User: Which surface of the ribonuclease P protein component from Idiomarina loihiensis does this 79-residue minibinder cover?

Target: MHKSISYGRELRLLTPSHFQTVFSNPPVKAVTAHVTMLATPNELGHPRIGVTVSKKRAKRAVDRNRIKRQIRETFRLRQHKIPAFDIVIIAKQGIVEQDNAALRDTLNYLWRKLAKRCEQYQSRS

Starting binder: EMTEDEVEAIIQYALDNPSSAKSAKQYLAFIVLVASQKSSYREIIKNSEAFKRLLKLAKKRGFLSSEEVEEVIEKVNSQ

Computed backbone of the complex, before any changes:
């Protein structure tokens, strides 16, 4: 089976209402020291993500872009293993000191943990 | 209950994505709502550099008037 792993607009949170829904009372969270993921179910049949990296956490634009790219790339490659949830990814203190390998390992761990928790949430309802 | 990082993320996302007066006002209304929920959230928002930048950007781009910016600040402070 050959599923696309592109990262088009349909996989992105784009409107204020999309974000309000995730932030208002997310039933699923996955957290490490440097990254938080918040998630709420959607009815789209696929996940969507919104990525936040503040200047407070990564002062230089090159660092913010590096972190955003790692989040998006790890998601893109795993998108078919993640349940249909809207997900916000939040960079935390110390993330800029993580090299790309460490960041990828952390993100892949979090994507797996988030997916498992999303499945558990769905099975209770 | 939201952490400081989660409250700040709401603001940062609004700062990164203001595309119109309508969307900017929707983001700000949500920020005001968050400020009304707990005094700790209100204090995080009041002291956020991202919030100050969001208001400045919204005014610079013409999404909010000076009066509308002052109104948002008053709403946050009065929670």
């Amino acid at each position: 089976m050959h599923k696309s792993i592109s990262y088009g607009r349909e996989l992105r949170l784009l409107t204020p209402s999309h974000f309000q829904t995730v932030f208002s009372n997310p039933p699923v969270k996955a957290v490490t020291a440097h990254v938080t993921m918040l998630a709420t179910p959607n009815e789209l049949g696929h996940p969507r993500i919104g990525v936040t990296v503040s200047k407070k956490r990564a002062k230089r634009a090159v660092d913010r872009n590096r972190i955003k790219r790692q989040i998006r790339e790890t998601f893109r490659l795993r998108q078919h293993k993640i349940p249909a949830f809207d997900i916000v990814i939040i960079a935390k203190q110390g993330i800029v000191e993580q090299d790309n390998a460490a960041l990828r390992d952390t993100l892949n761990y979090l994507w797996r943990k988030l997916a498992k928790r999303c499945e558990q949430y769905q099975s209770r309802s | 209950e939201m952490t400081e990082d989660e409250v700040e993320a709401i603001i940062q996302y609004a700062l990164d994505n203001p595309s119109s007066a309508k969307s900017a006002k929707q983001y700000l209304a949500f920020i005001v709502l968050v400020a009304s929920q707990k005094s700790s959230y209100r204090e995080i928002i009041k002291n956020s550099e991202a919030f100050k930048r969001l208001l400045k950007l919204a005014k610079k781009r013409g999404f909010l008037s000076s009066e509308e910016v002052e109104e948002v600040i008053e709403k946050v402070n009065s929670q």

Reply: Its first two helices cover a nonpolar target patch formed by helical Pro16, Phe19 and Phe23 and strand residues Leu38 and Ile90, bordered by lysines and arginines. All structures and binding effects here are computed predictions, not experimental measurements. Each variant is built from the best design so far, the incumbent, and replaces it only by coming out ahead.

User: What does phenylalanine 30 to valine do?

Reply: Binder Phe30, in helix 2, rests against target Gln20 and Phe23. The substitution is predicted to be harmful. Valine keeps Gln20 but seems too short to reach Phe23, and binder Ser23 loses target Pro16.

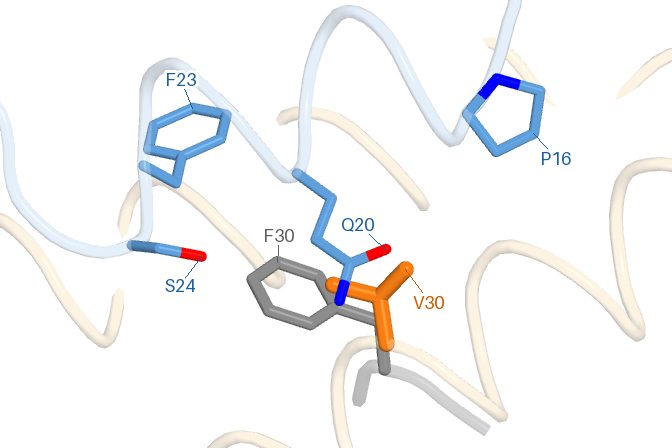
Phenylalanine 30 to valine, with the old side chain gray, the new one orange, and target Pro16, Gln20, Phe23 and Ser24 blue. In every panel, a dashed line is a polar contact in that particular model; a bond that most other predictions lack is treated as absent in the text.

User: And methionine 2 to tryptophan with isoleucine 10 to phenylalanine?

Reply: Binder Met2, in a loop, grazes target Phe23, which Ile10 contacts from helix 1. The pair is predicted to be harmless but no better, so the incumbent stays. Tryptophan meets target Phe23 and Ser24, hydrogen-bonding to the former's backbone, while phenylalanine adds target Phe19. Binder Gln12 and Asp16 also gain target Thr52. These extra contacts do not explain the tie.

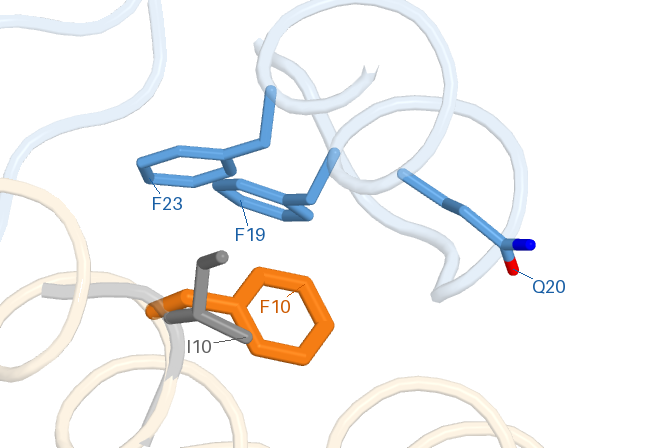
Isoleucine 10 to phenylalanine beside target Phe19, Gln20 and Phe23.

User: Glutamine 26 to phenylalanine?

Reply: Binder Gln26, in helix 2, lies against target Pro16. This variant comes out far behind in the prediction and has no reliable placement. The rigid ring may not fit there.

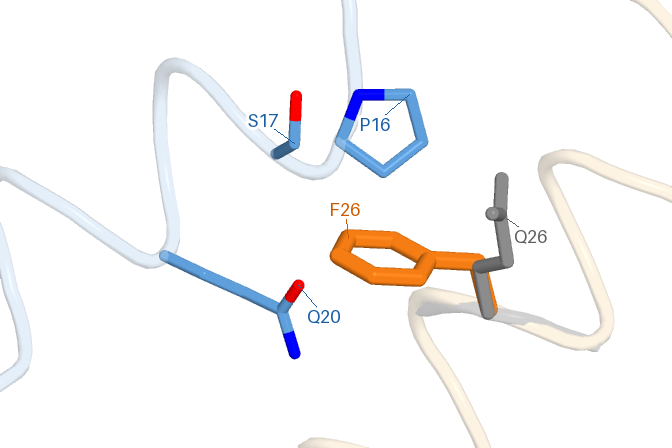
Glutamine 26 to phenylalanine, overlaid on the earlier pose, near target Pro16, Ser17 and Gln20.

User: What about glutamate 6 to tryptophan plus aspartate 16 to glutamate?

Reply: In helix 1, binder Glu6 forms a salt bridge with target Lys29 and touches Leu38 and Ile90, while binder Asp16 brushes target Lys68. Together the substitutions are predicted to be very harmful, leaving the binding geometry uncertain. Losing the bridge is a plausible cause, but neither change is isolated.

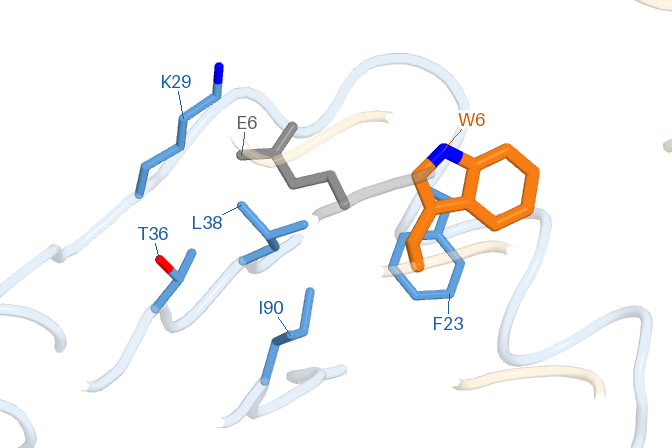
Glutamate 6 to tryptophan near target Lys29, Leu38 and Ile90.

User: Aspartate 5 to glutamine with glutamine 12 to asparagine?

Reply: Also in helix 1, binder Asp5 pairs with target Arg57 and touches Lys92, and binder Gln12 meets target Ser54. The prediction puts this variant far behind, without a dependable pose. Removing a negative charge beside two basic residues may contribute.

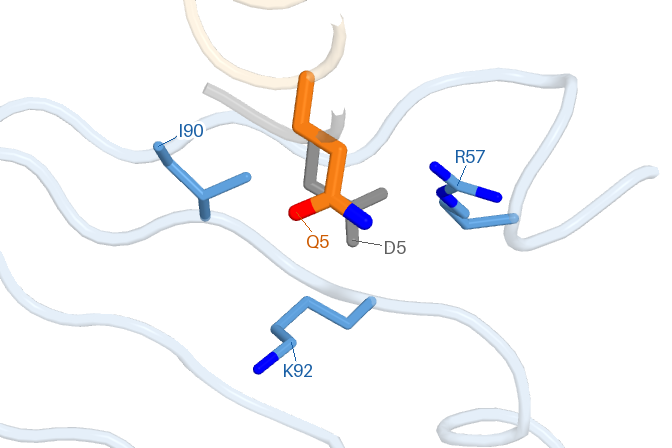
Aspartate 5 to glutamine near target Arg57, Ile90 and Lys92.

User: Glutamine 12 to arginine?

Reply: Replacing the glutamine that lies against target Ser54 is predicted to be harmful. The new contacts are uncertain, but added positive charge may be unwelcome beside the target's basic loop.

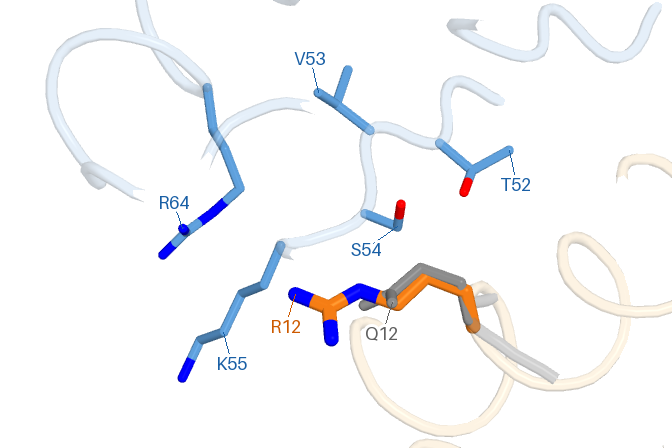
Glutamine 12 to arginine near target Ser54, Lys55 and Arg64.

User: Methionine 2 to arginine?

Reply: The methionine only skims target Phe23. Arginine comes out ahead in the prediction, giving a new incumbent. It hydrogen-bonds to the backbone of target Phe23 and Ser24, probably anchoring the binder's loop. Tryptophan also bonded to Phe23 without a gain, though it came with another substitution.

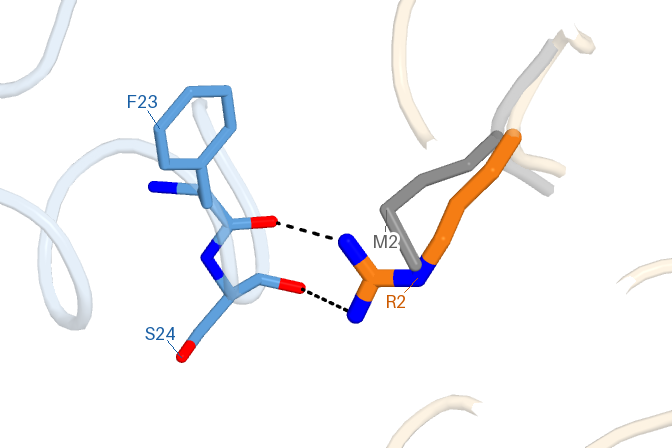
Methionine 2 to arginine beside target Phe23 and Ser24.

User: Aspartate 16 to asparagine?

Reply: Binder Asp16 just reaches target Lys68. The change is predicted to be harmful relative to the new incumbent. Asparagine holds no stable contact, suggesting that even a loose charge attraction is useful.

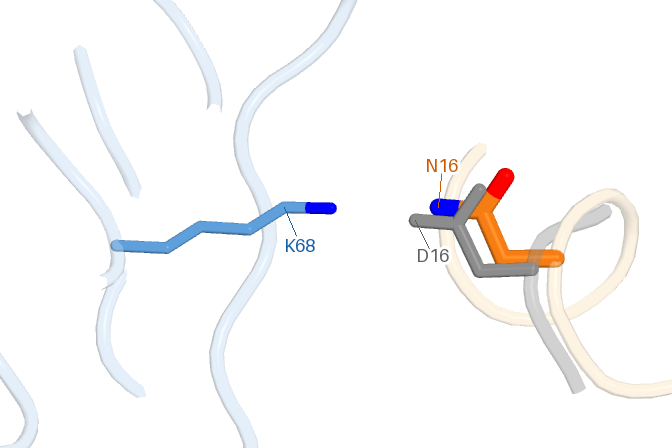
Aspartate 16 to asparagine near target Lys68.

User: How about glutamine 26 to isoleucine with phenylalanine 30 to asparagine?

Reply: In the incumbent, Gln26 touches target Pro16 and makes a backbone hydrogen bond with target Gln20, while binder Phe30 covers target Gln20 and Phe23. This pair comes out far behind in the prediction. Isoleucine retains only Pro16, and asparagine only Gln20. Either the lost bond or the lost aromatic packing could matter.

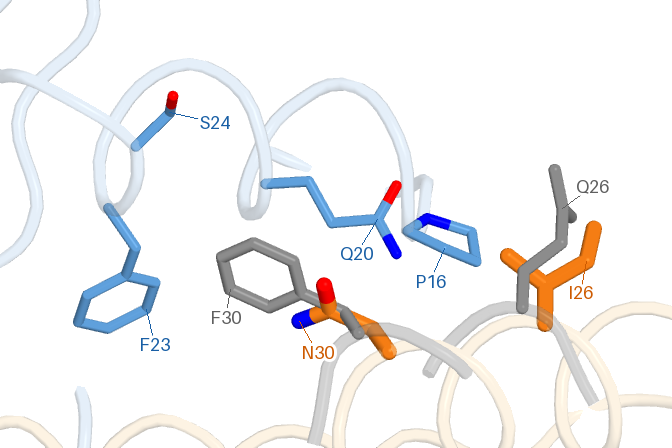
Glutamine 26 to isoleucine and phenylalanine 30 to asparagine near target Pro16, Gln20 and Phe23.

User: Serine 23 to leucine?

Reply: Binder Ser23, in helix 2, sits against target Pro16. Leucine is predicted to be harmful. It touches the same proline, so the contacts offer no explanation.

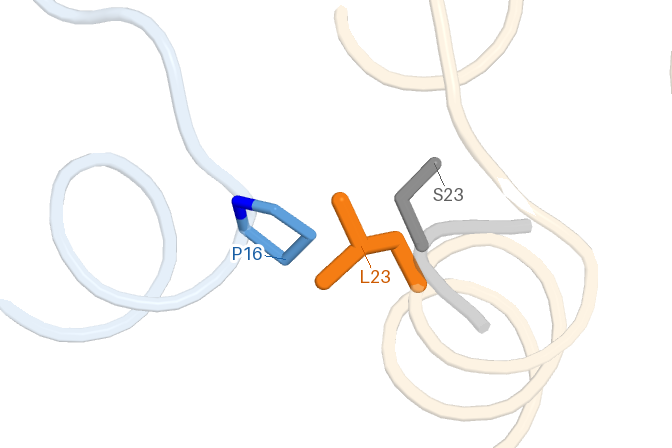
Serine 23 to leucine beside target Pro16.

User: Aspartate 5 to lysine?

Reply: The aspartate bridges to target Arg57 and leans on Lys92. In the prediction, lysine comes out far behind, with no trustworthy placement. Reversing the charge probably turns attraction into repulsion.

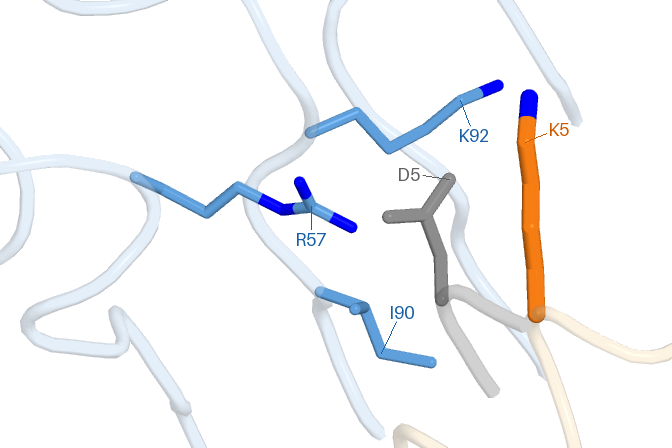
Aspartate 5 to lysine near target Arg57, Ile90 and Lys92.

User: Tyrosine 27 to isoleucine?

Reply: Binder Tyr27, in helix 2, spans target Pro16 and Phe19. The variant comes out behind in the prediction. Isoleucine keeps only Pro16, and binder Gln26 trades that proline for hydrogen bonds to target Ser17 and Gln20. Those apparently cannot replace the ring's reach to Phe19.

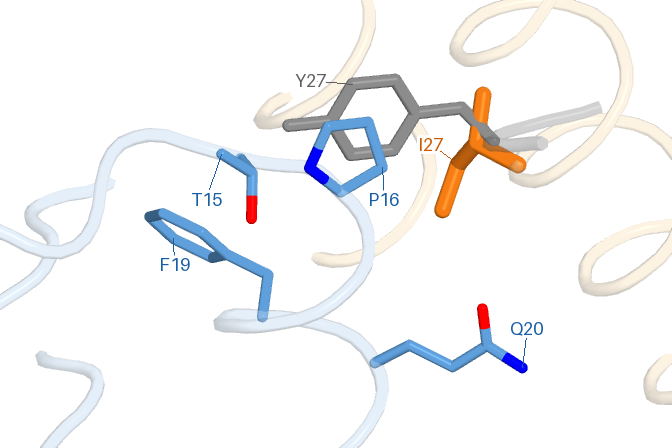
Tyrosine 27 to isoleucine near target Pro16, Phe19 and Gln20.

User: Arginine 53 to alanine?

Reply: Binder Arg53, in helix 4, has a glancing contact with target Lys55. The substitution is predicted to be harmless, with no gain, and is not kept. Alanine makes no lasting contact, suggesting that this position is peripheral.

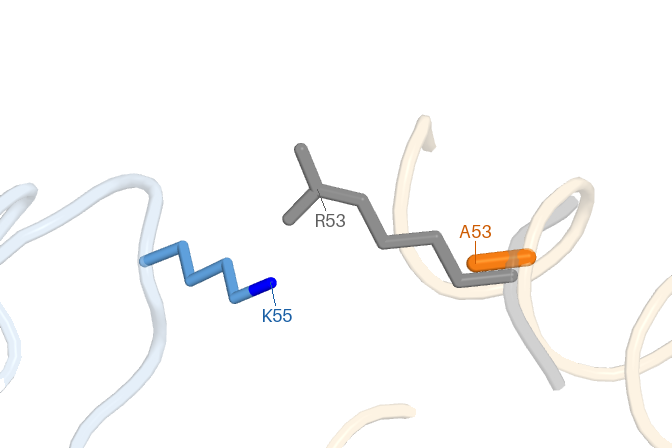
Arginine 53 to alanine near target Lys55.

User: Isoleucine 10 to alanine?

Reply: Binder Ile10 presses on target Phe23. Shortening it is predicted to be harmful. Alanine touches both target Phe19 and Phe23, so lost partners are not the explanation, but a methyl group may fill the space less well.

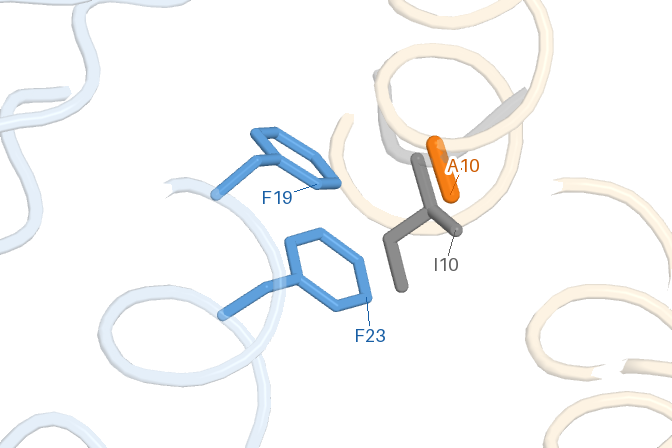
Isoleucine 10 to alanine beside target Phe19 and Phe23.

User: What happens with phenylalanine 30 to lysine and arginine 53 to glutamate?

Reply: The phenylalanine contacts target Gln20 and Phe23, and the arginine grazes target Lys55. The combination is predicted to be very harmful. Glutamate gains a salt bridge to Lys55, but the new lysine misses Phe23, and binder Arg2 loses its bond to target Ser24. As with the other replacements of binder Phe30, lost ring packing is a likely contributor.

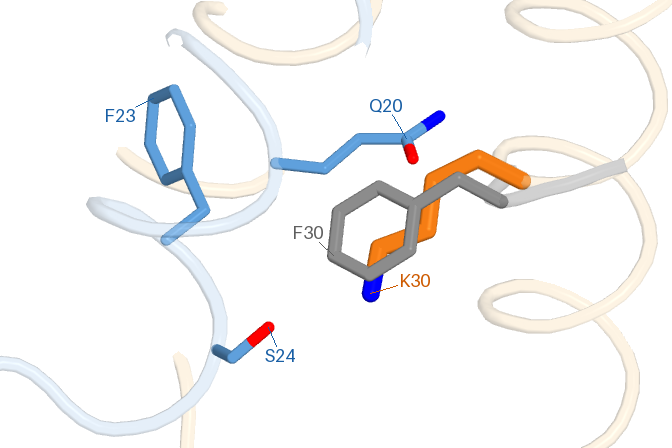
Phenylalanine 30 to lysine near target Gln20, Phe23 and Ser24.

User: Aspartate 5 to tryptophan with tyrosine 27 to methionine?

Reply: The aspartate engages target Arg57 and Lys92, and the tyrosine target Pro16 and Phe19. The prediction leaves this variant far behind. Tryptophan lies against target Ile90 and Lys92 without the salt bridge, and methionine keeps only Pro16. Both losses may count.

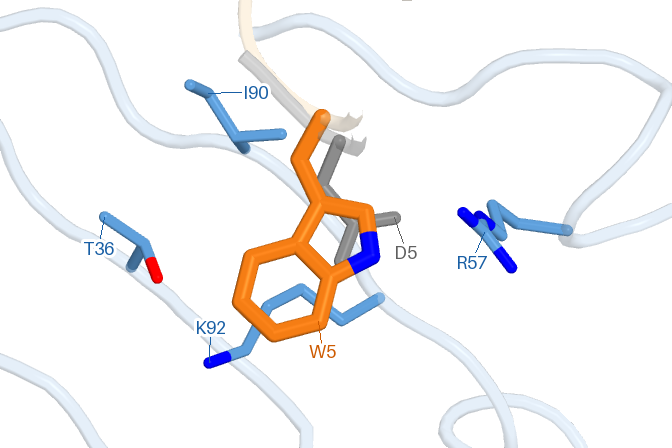
Aspartate 5 to tryptophan near target Arg57, Ile90 and Lys92.

User: Tyrosine 13 to phenylalanine with proline 18 to valine?

Reply: Binder Tyr13, in helix 1, nestles against target Phe19, Gly50 and Thr52, while binder Pro18, in a loop, has no persistent target contact. The pair is predicted to be helpful and joins the incumbent. Phenylalanine keeps those partners and adds target Leu13, valine remains unengaged, and binder Arg2 loses its bond to target Ser24. Dropping the hydroxyl may suit this largely nonpolar site, or valine may alter the loop, so neither gets sole credit.

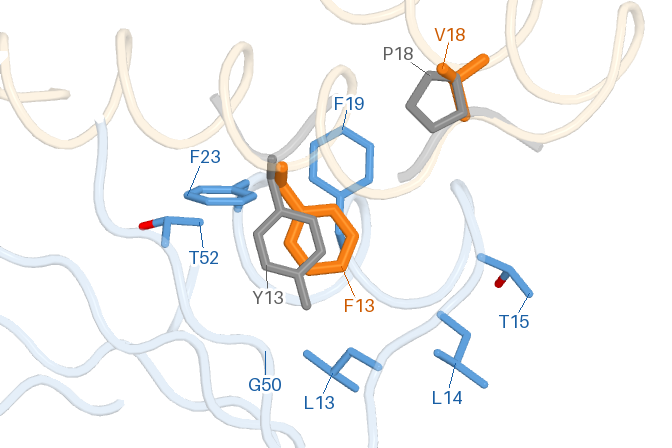
Tyrosine 13 to phenylalanine and proline 18 to valine, with target Leu13, Phe19, Gly50 and Thr52.

User: Which design is best overall?

Reply: The one combining methionine 2 to arginine, tyrosine 13 to phenylalanine and proline 18 to valine. It comes out far ahead of the start in the prediction, with a confidently modelled interface.

Final binder: ERTEDEVEAIIQFALDNVSSAKSAKQYLAFIVLVASQKSSYREIIKNSEAFKRLLKLAKKRGFLSSEEVEEVIEKVNSQ

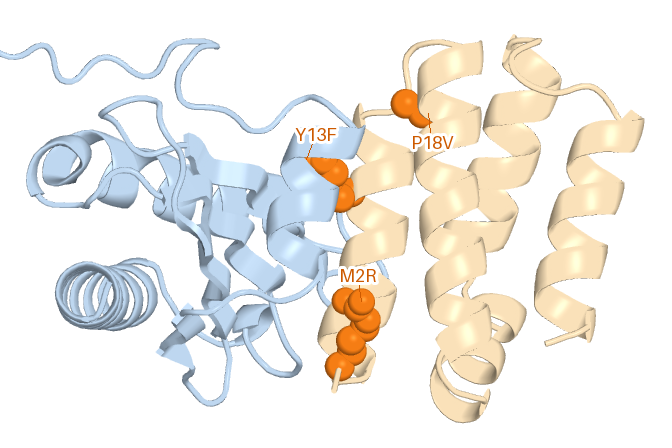
The final complex, with the target pale blue, the binder pale orange and side chains that differ from the start as orange spheres.

User: So what does this target want from a binder?

Reply: The predictions favor a nonpolar center over target Pro16, Phe19 and Phe23, with aromatic rings at binder positions 13, 27 and 30 and a substantial hydrophobic side chain at 10. Around it they favor acids: binder Glu4, Asp5 and Glu6 pair with target Lys56, Arg57 and Lys29, although Glu4 is untested, and aspartate is preferred to asparagine at binder position 16. Binder Arg2 supplies a hydrogen bond to the target backbone, and binder Phe13 is supported only together with Val18.

They disfavor replacing the rings at binder positions 27 and 30 with nonaromatic side chains, placing positive charge at 5 or 12, and putting leucine at 23 or phenylalanine at 26.